Client: The target is a bacterial DUF86 domain-containing protein.

Target sequence: MNPDIVLNKIEVIRRCLSRIEEEYANDDRNLQNFTKQDSIILNLQRCCEASIDLAMHAVSELQVGVPQTSRDAFDILLSQGIIDEKLAGNMKAMVGFRNIAAHDYQAVQLEILKAILNKHLADFIAFTNALKKFASS

Starting antibody Fv, numbered sequentially along each chain: VH: QVQLVQSGAEVKKPGSSVKVSCKASGYIFTLYDMHWVRQAPGQGLEWIGVIEPFVGDTAYNQKFKGRATITADKSTSTAYMELSSLRSEDTAVYYCAREGYTESGFSIGLDVWGQGTLVTVSS VL: QIQLTQSPSSLSASVGDRVTITCSASSSVYDIYWYQQKPGKAPKAWIYKTSNLQSGVPSRFSGSGSGTDYTLTISSLQPEDFATYYCQQQFLFSFTFGGGTKVEIK

This is the structural model for those sequences.
Amino acid sequence: MNPDIVLNKIEVIRRCLSRIEEEYANDDRNLQNFTKQDSIILNLQRCCEASIDLAMHAVSELQVGVPQTSRDAFDILLSQGIIDEKLAGNMKAMVGFRNIAAHDYQAVQLEILKAILNKHLADFIAFTNALKKFASS
Amino acid sequence: QVQLVQSGAEVKKPGSSVKVSCKASGYIFTLYDMHWVRQAPGQGLEWIGVIEPFVGDTAYNQKFKGRATITADKSTSTAYMELSSLRSEDTAVYYCAREGYTESGFSIGLDVWGQGTLVTVSS
Amino acid sequence: QIQLTQSPSSLSASVGDRVTITCSASSSVYDIYWYQQKPGKAPKAWIYKTSNLQSGVPSRFSGSGSGTDYTLTISSLQPEDFATYYCQQQFLFSFTFGGGTKVEIK
């Protein structure tokens, strides 16, 4: 496996999370500022995209099939024991958020955004940890 | 045996710098974030910062930004923390600590700690 | 920046007592981690993600809470439990510790 590609994608994910940390500052009141809200959604979308790209790259290195969708990539990682069922489910849910944010920004619901920011940012970190382990084996 | 071994105690004058080392063994160094935490005599724990050694990213407690520099050497599995412009209130035991993860990659906190390095700042 | 306030700052208790330590966050946090520290020693990881005991931690310890209010409970205090306990939170890459609670034998 080419470790530079994995390193690059993990760096993108972490940079997006750092930008979210700056704008959100673990305070839902920052979502009332539309400039901050837009920045948070954009970086979350980019974080999702980088995670999908990393999953697709890892699957291509495994040579165990061709994913038909972004969600298929996470299911293949699960079948290979690289991520567990809970993480795979949460990451597949992030594909859904990315699709809404990319195609119909007006449909992004504030309560869904709050739930991601409060409960699921750690999923991206856990995903990077799992893929570092895979790339090092 | 997972282990973090720190460099020895130091006595420093105000205005100088100190660099504490932390040698890791018994695990793959690049897979786990390394944190630095200090404890002044009779006081609580204070987080200084972290390095993620796979990418090389760092983050710092704002209190120490500009004075603390955390680095890592992958080839020796060693992390470093340098603190500059030392003052008497920087007298403390400085710890390195590894962040552990579940098999799912979620944090279990700082699961392995170094023995601590006493840094004394006095004129 | 999130602040963690531990209460009480110290307590004296007898062997066999039920002991409860609180950790209050200045705003909602995801989870709380707990550490035990004995004098002259490095801290030890004790409880992670609010309620999960680290390996080797006796079952008399428990953690609970959500939002801003978290507790560590020792159901029946033992002599080896005399220590200072710290709570900790993390948001993404940043860590914050509470001020600690010292548990002493009466």

All structures and binding effects here are computed, not measured.

The first trial is VL Y30N in CDR-L1, where the tyrosine rests against target N118 and K119. Does it help, hurt or make no difference?

Consultant: It is predicted to help, and it is carried forward. The asparagine hydrogen-bonds to the backbone of target N118. A short polar side chain may suit this polar stretch of helix better than a bulky ring.

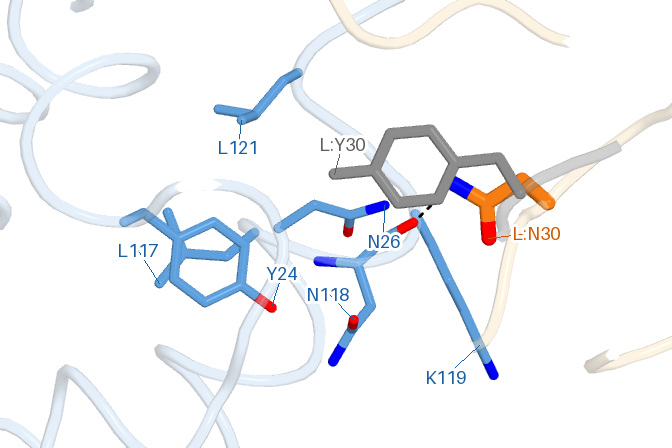
VL Y30N near target N118 and K119, with the old side chain gray, the new one orange and target residues blue. Each close-up shows one of several predicted models, with close polar atoms joined by dashes; the text counts only contacts that most of the models share.

Client: VH S104 in CDR-H3 hydrogen-bonds to D84 in a target loop. Will the target be bound less tightly after VH S104W?

Consultant: Yes, far less tightly, by prediction. No reliable binding arrangement emerges, so there are no new contacts to read. The large indole may not fit where serine's hydroxyl meets the carboxylate.

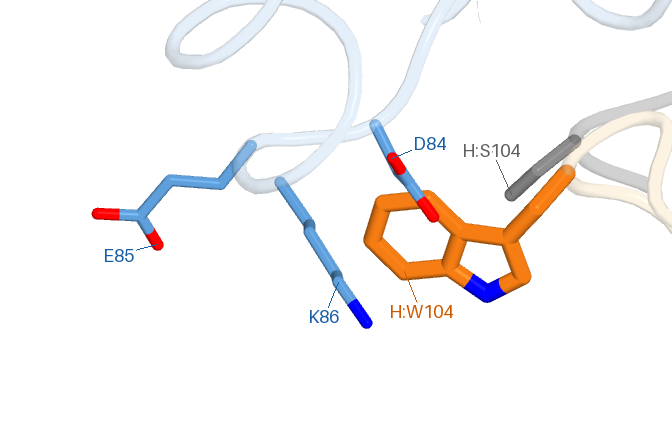
VH S104W overlaid on the earlier design's pose, near target D84, E85 and K86.

Client: Can you tell me whether VH S104I, replacing that same partner of target D84, improves or worsens binding?

Consultant: It greatly worsens predicted binding, so serine stays. Again the antibody cannot be placed with confidence. Isoleucine is smaller than tryptophan but still hydrophobic, which suggests the position needs something both small and polar.

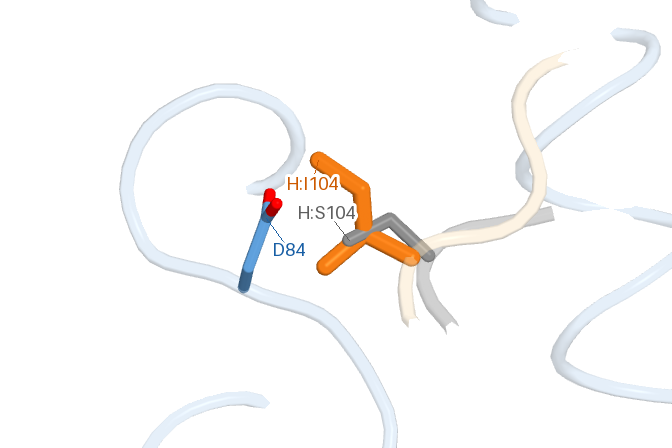
VH S104I overlaid on the earlier design's pose, beside target D84.

Client: VL F91 in CDR-L3 lies against target E21, Y24, N26 and L121. Is binding worse or better with VL F91I?

Consultant: Worse, as modelled. Isoleucine keeps only the contact with target N26, and VL S94 loses a hydrogen bond to target E21. The shorter, branched side chain probably cannot span the patch that the ring covers.

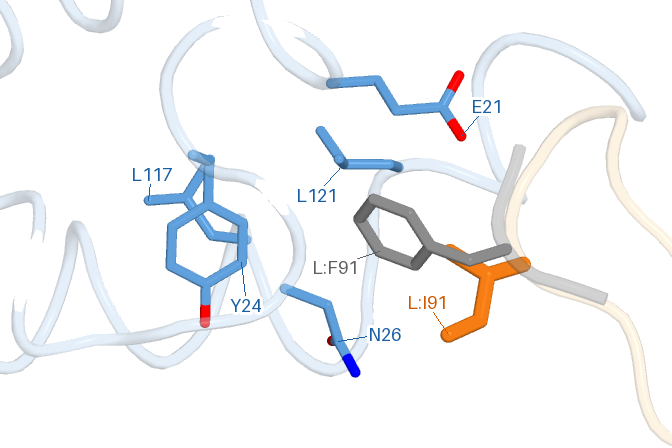
VL F91I with target E21, Y24, N26 and L121.

Client: Its neighbour VL L92 nestles against target L17, E21 and L121. Would you categorise VL L92Y as affinity-enhancing, affinity-reducing or affinity-neutral?

Consultant: Strongly affinity-reducing, in the prediction. The complex is too uncertain to assign contacts. A rigid ring with a polar tip may be hard to accommodate where leucine meets two target leucines.

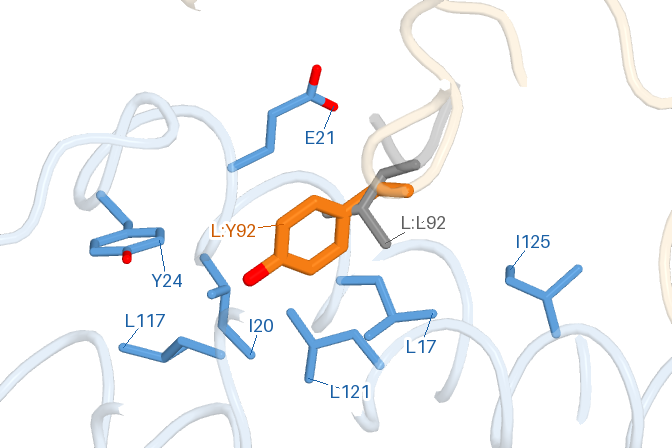
VL L92Y with target L17, E21, L117 and L121.

Client: VL F93, also in CDR-L3, covers target R14, L17, S18 and I125. Is VL F93R likely to harm binding?

Consultant: Yes, it is predicted to be harmful. The arginine forms a salt bridge with target E21 and a hydrogen bond to S18, while VH D33 gains a salt bridge with target R14. However, the arginine also puts its positive charge near that same R14. Repulsion and lost hydrophobic packing plausibly outweigh the gains.

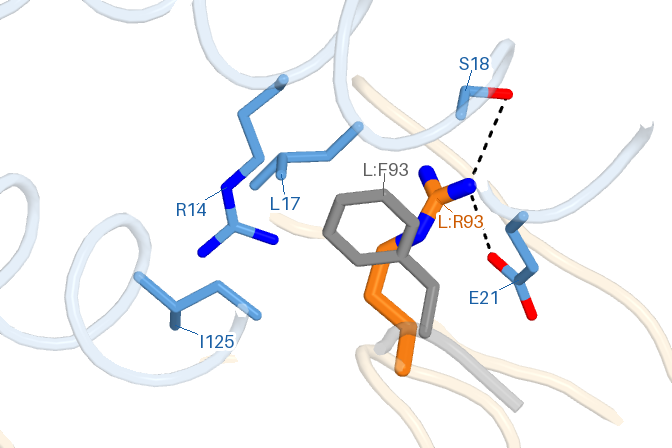
VL F93R with target R14, L17, S18, E21 and I125.

Client: Rate VL L92M, at the leucine touching target L17, E21 and L121: helps, hurts or neutral?

Consultant: It hurts computed binding, so the best design so far still carries only VL Y30N. Methionine touches the same three residues, so the contacts do not explain the drop. Its greater flexibility may be a cost.

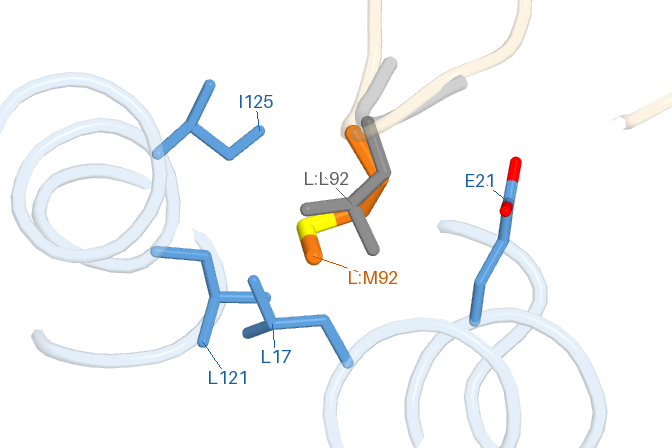
VL L92M with target L17, E21, L121 and I125.

Client: VH Y101 in CDR-H3 leans on target N129. Will the target be bound less tightly after VH Y101V?

Consultant: No, it is predicted to be bound more tightly, and the mutation joins VL Y30N in the best design so far. Valine only grazes target N129, and no new contact accounts for the gain. Perhaps the loop settles more easily with a smaller residue.

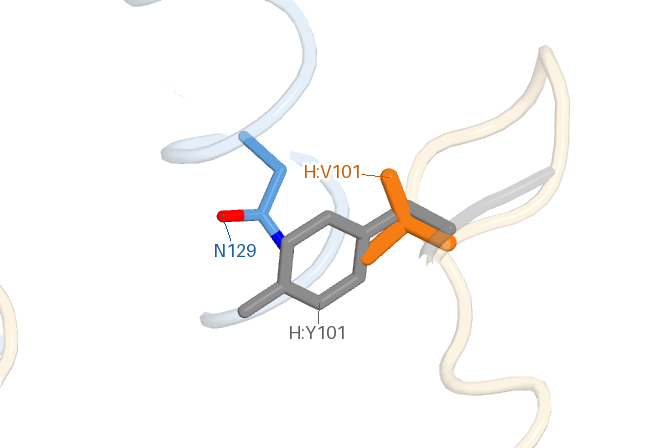
VH Y101V beside target N129.

Client: Does VL F93Q, replacing the ring against target R14, L17, S18 and I125, improve or worsen binding?

Consultant: It is expected to worsen it sharply, and no dependable bound structure results. Glutamine is uncharged, so repulsion cannot explain both substitutions here. The likelier common cause is loss of a hydrophobic ring over target L17 and I125.

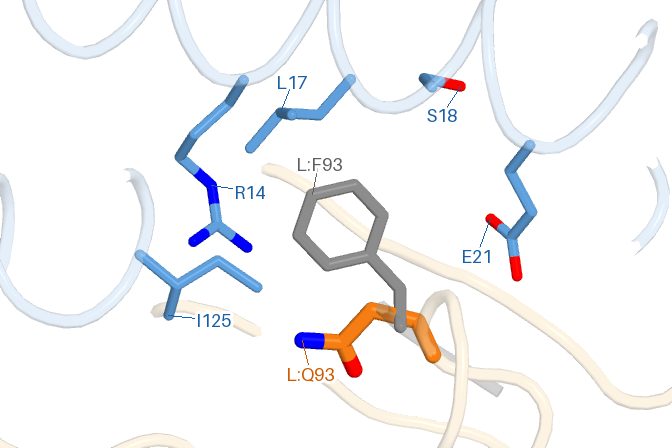
VL F93Q overlaid on the earlier design's pose, with target R14, L17, S18 and I125.

Client: VH D57 in CDR-H2 forms a salt bridge with target R14 and sits near the like-charged target E11. Is binding worse or better with VH D57F?

Consultant: Better, by prediction, and the mutation is kept. Phenylalanine lies against target R14 and S18. In addition, VH T30 gains a backbone hydrogen bond to target K132, and VH V55 reaches target L7. Relieving repulsion and adding packing along this helix seem to more than repay the lost salt bridge.

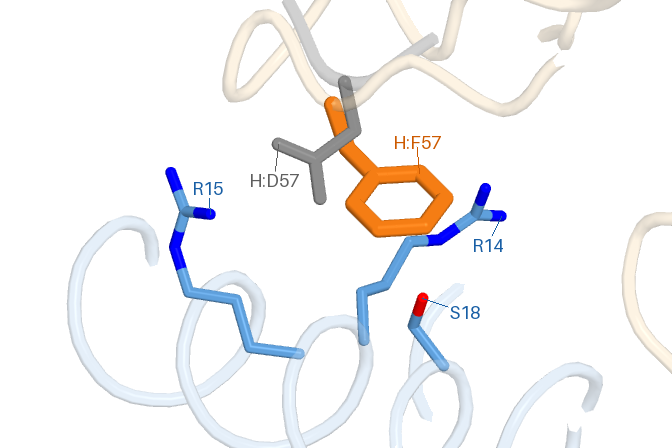
VH D57F with target R14, R15 and S18.

Client: In the same loop, VH F54 contacts target V6, L7, I10 and K132. Does VH F54D enhance affinity, reduce it or leave it alone?

Consultant: Predicted affinity is about the same, so phenylalanine stays. Aspartate touches only target L7, and VH V55 loses its contact with target I10. The contacts do not explain why shedding so much hydrophobic packing costs so little.

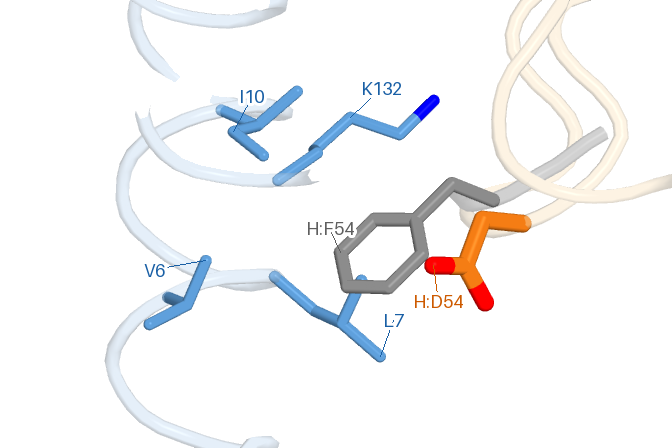
VH F54D with target V6, L7, I10 and K132.

Client: Is VL F91R likely to be harmful, given that the phenylalanine spans target E21, Y24, N26 and L121?

Consultant: No, it is predicted to be neutral, and it is not adopted. Arginine still lies along target E21, Y24 and N26, adding a salt bridge with E21 and a hydrogen bond to the L117 backbone. It gives up target L121, and VL S94 loses its hydrogen bonds to target E21. Taken with the isoleucine result, this suggests that reach matters more than aromaticity here.

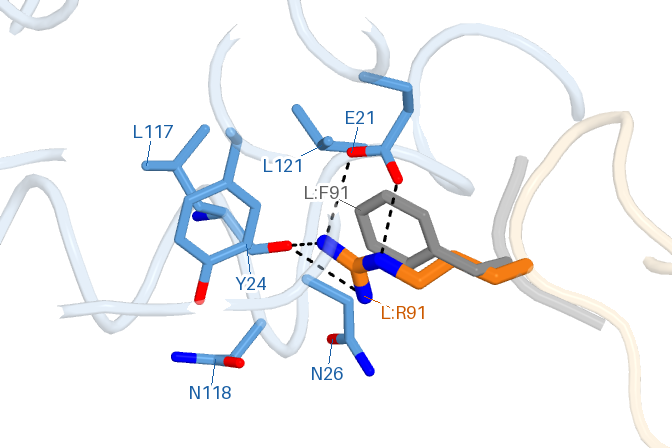
VL F91R with target E21, Y24, N26 and L117.

Client: VL S94 in CDR-L3 hydrogen-bonds to target E21 through both backbone and side chain. How does VL S94T rate: helpful, harmful or neutral?

Consultant: Neutral, as computed, so serine remains. Threonine preserves both bonds, presumably because it also has a hydroxyl and there is room for its extra methyl.

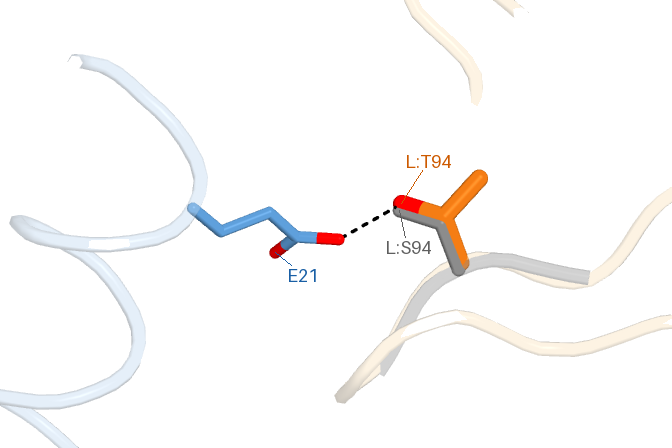
VL S94T beside target E21.

Client: Will the target be bound less tightly after VL S94A, which removes the hydroxyl bonded to target E21?

Consultant: No, about equally tightly in the prediction. Alanine makes only marginal contact with target E21, so those hydrogen bonds appear to add little, perhaps because water can replace them.

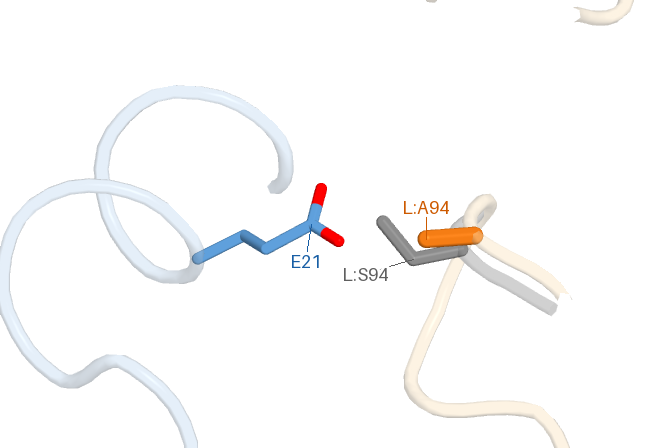
VL S94A beside target E21.

Client: Can you tell me whether VL S94H, at that same partner of target E21, improves or worsens binding?

Consultant: Neither; modelled binding looks unchanged, and serine is retained. Histidine keeps the backbone bond to target E21. VL L92 and VL F93 gain backbone bonds to that glutamate, and the latter also packs against it. The loop seems to have several comparable ways of holding it.

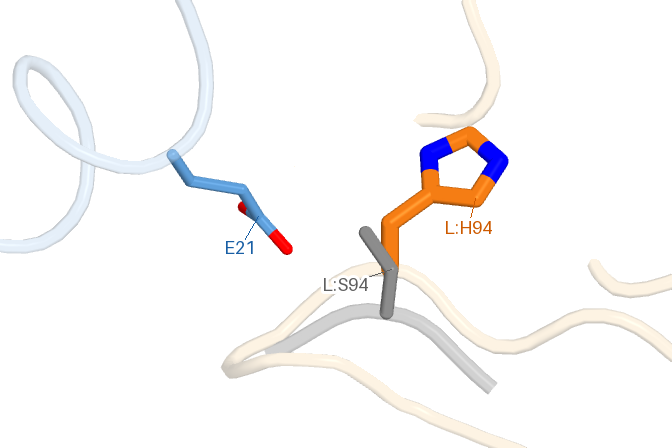
VL S94H beside target E21.

Client: VH E52 in CDR-H2 touches target R14 and forms a salt bridge with target K132. Is binding worse or better with VH E52D?

Consultant: Neither, by prediction, so glutamate stays. Aspartate pairs with both target R14 and K132. That lysine also gains a salt bridge from VH D33 but loses the backbone bond from VH T30. The changes may cancel, with either acid suiting this basic patch.

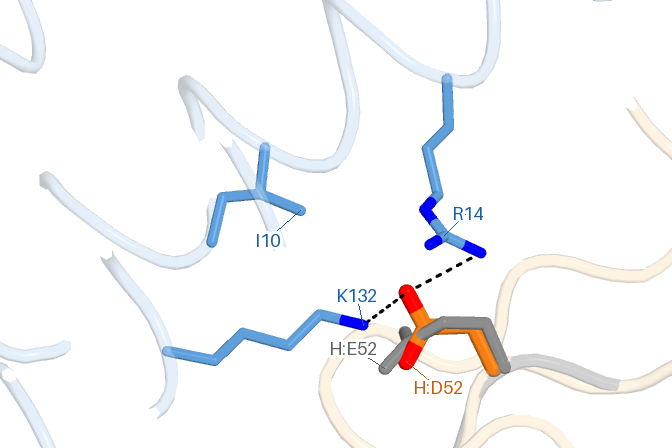
VH E52D with target I10, R14 and K132.

Client: With VH Y101V and VH D57F now present, VL L92 still contacts target L17, E21 and L121. In this background, is VL L92Y affinity-enhancing, affinity-reducing or affinity-neutral?

Consultant: Affinity-reducing, as predicted, though less severely than before, and leucine stays. Tyrosine touches target E21 and L121 and hydrogen-bonds to the L117 backbone, but loses L17. VH F106 also loses contact with target D123, and VL F91 with target L121. The larger ring probably unsettles the surrounding packing.

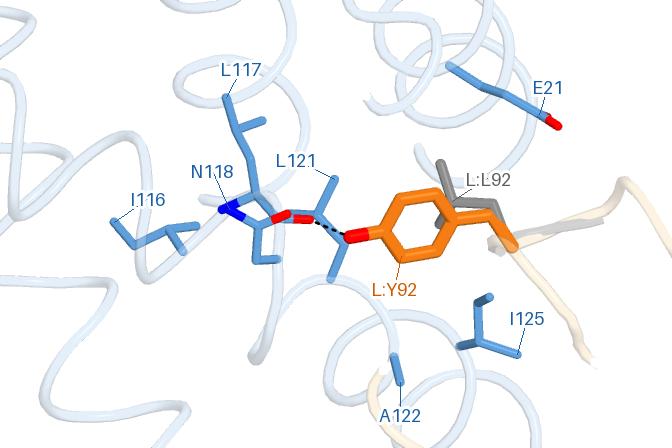
VL L92Y with target E21, L117 and L121.

Client: Which design is best overall?

Consultant: The one combining VL Y30N, VH Y101V and VH D57F. It is predicted to bind far better than the start, with a confidently modelled interface.

Its sequence is: VH: QVQLVQSGAEVKKPGSSVKVSCKASGYIFTLYDMHWVRQAPGQGLEWIGVIEPFVGFTAYNQKFKGRATITADKSTSTAYMELSSLRSEDTAVYYCAREGVTESGFSIGLDVWGQGTLVTVSS VL: QIQLTQSPSSLSASVGDRVTITCSASSSVNDIYWYQQKPGKAPKAWIYKTSNLQSGVPSRFSGSGSGTDYTLTISSLQPEDFATYYCQQQFLFSFTFGGGTKVEIK

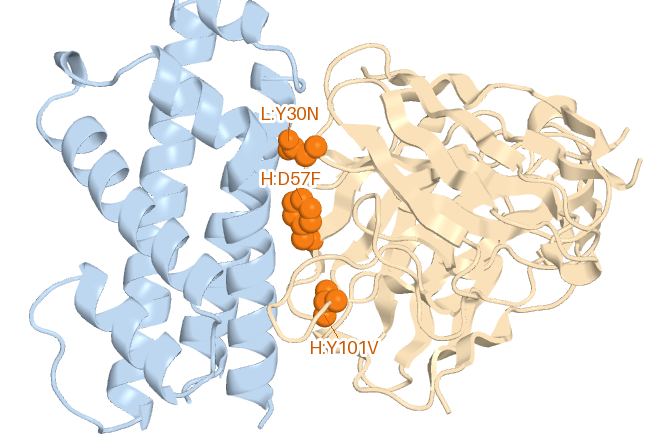
The whole final complex, with the target pale blue, the binder pale orange and side chains that differ from the start as orange spheres.

Client: What does this target want from a binder?

Consultant: The predictions favor hydrophobic CDR-L3 side chains over the helical surface around target L17, L121 and I125. That means leucine at VL 92, phenylalanine at VL 93, and something far-reaching at VL 91, either phenylalanine or arginine. They also favor small polar residues at two sites: serine at VH 104 for target D84, and asparagine at VL 30 for the target N118 backbone.

Phenylalanine is preferred to aspartate at VH 57, and valine to tyrosine at VH 101. Either acid serves at VH 52, facing target R14 and K132, while VH 54 and VL 94 tolerate the substitutions tried. VH L31, VH G105 and VH F106 also contact the target's C-terminal helix, but their importance is untested.

The predictions argue against bulky hydrophobic residues at VH 104, isoleucine at VL 91, tyrosine or methionine at VL 92, and polar or positive residues at VL 93. At those last two positions, extra hydrogen bonds or salt bridges do not appear to compensate for a poorer hydrophobic fit.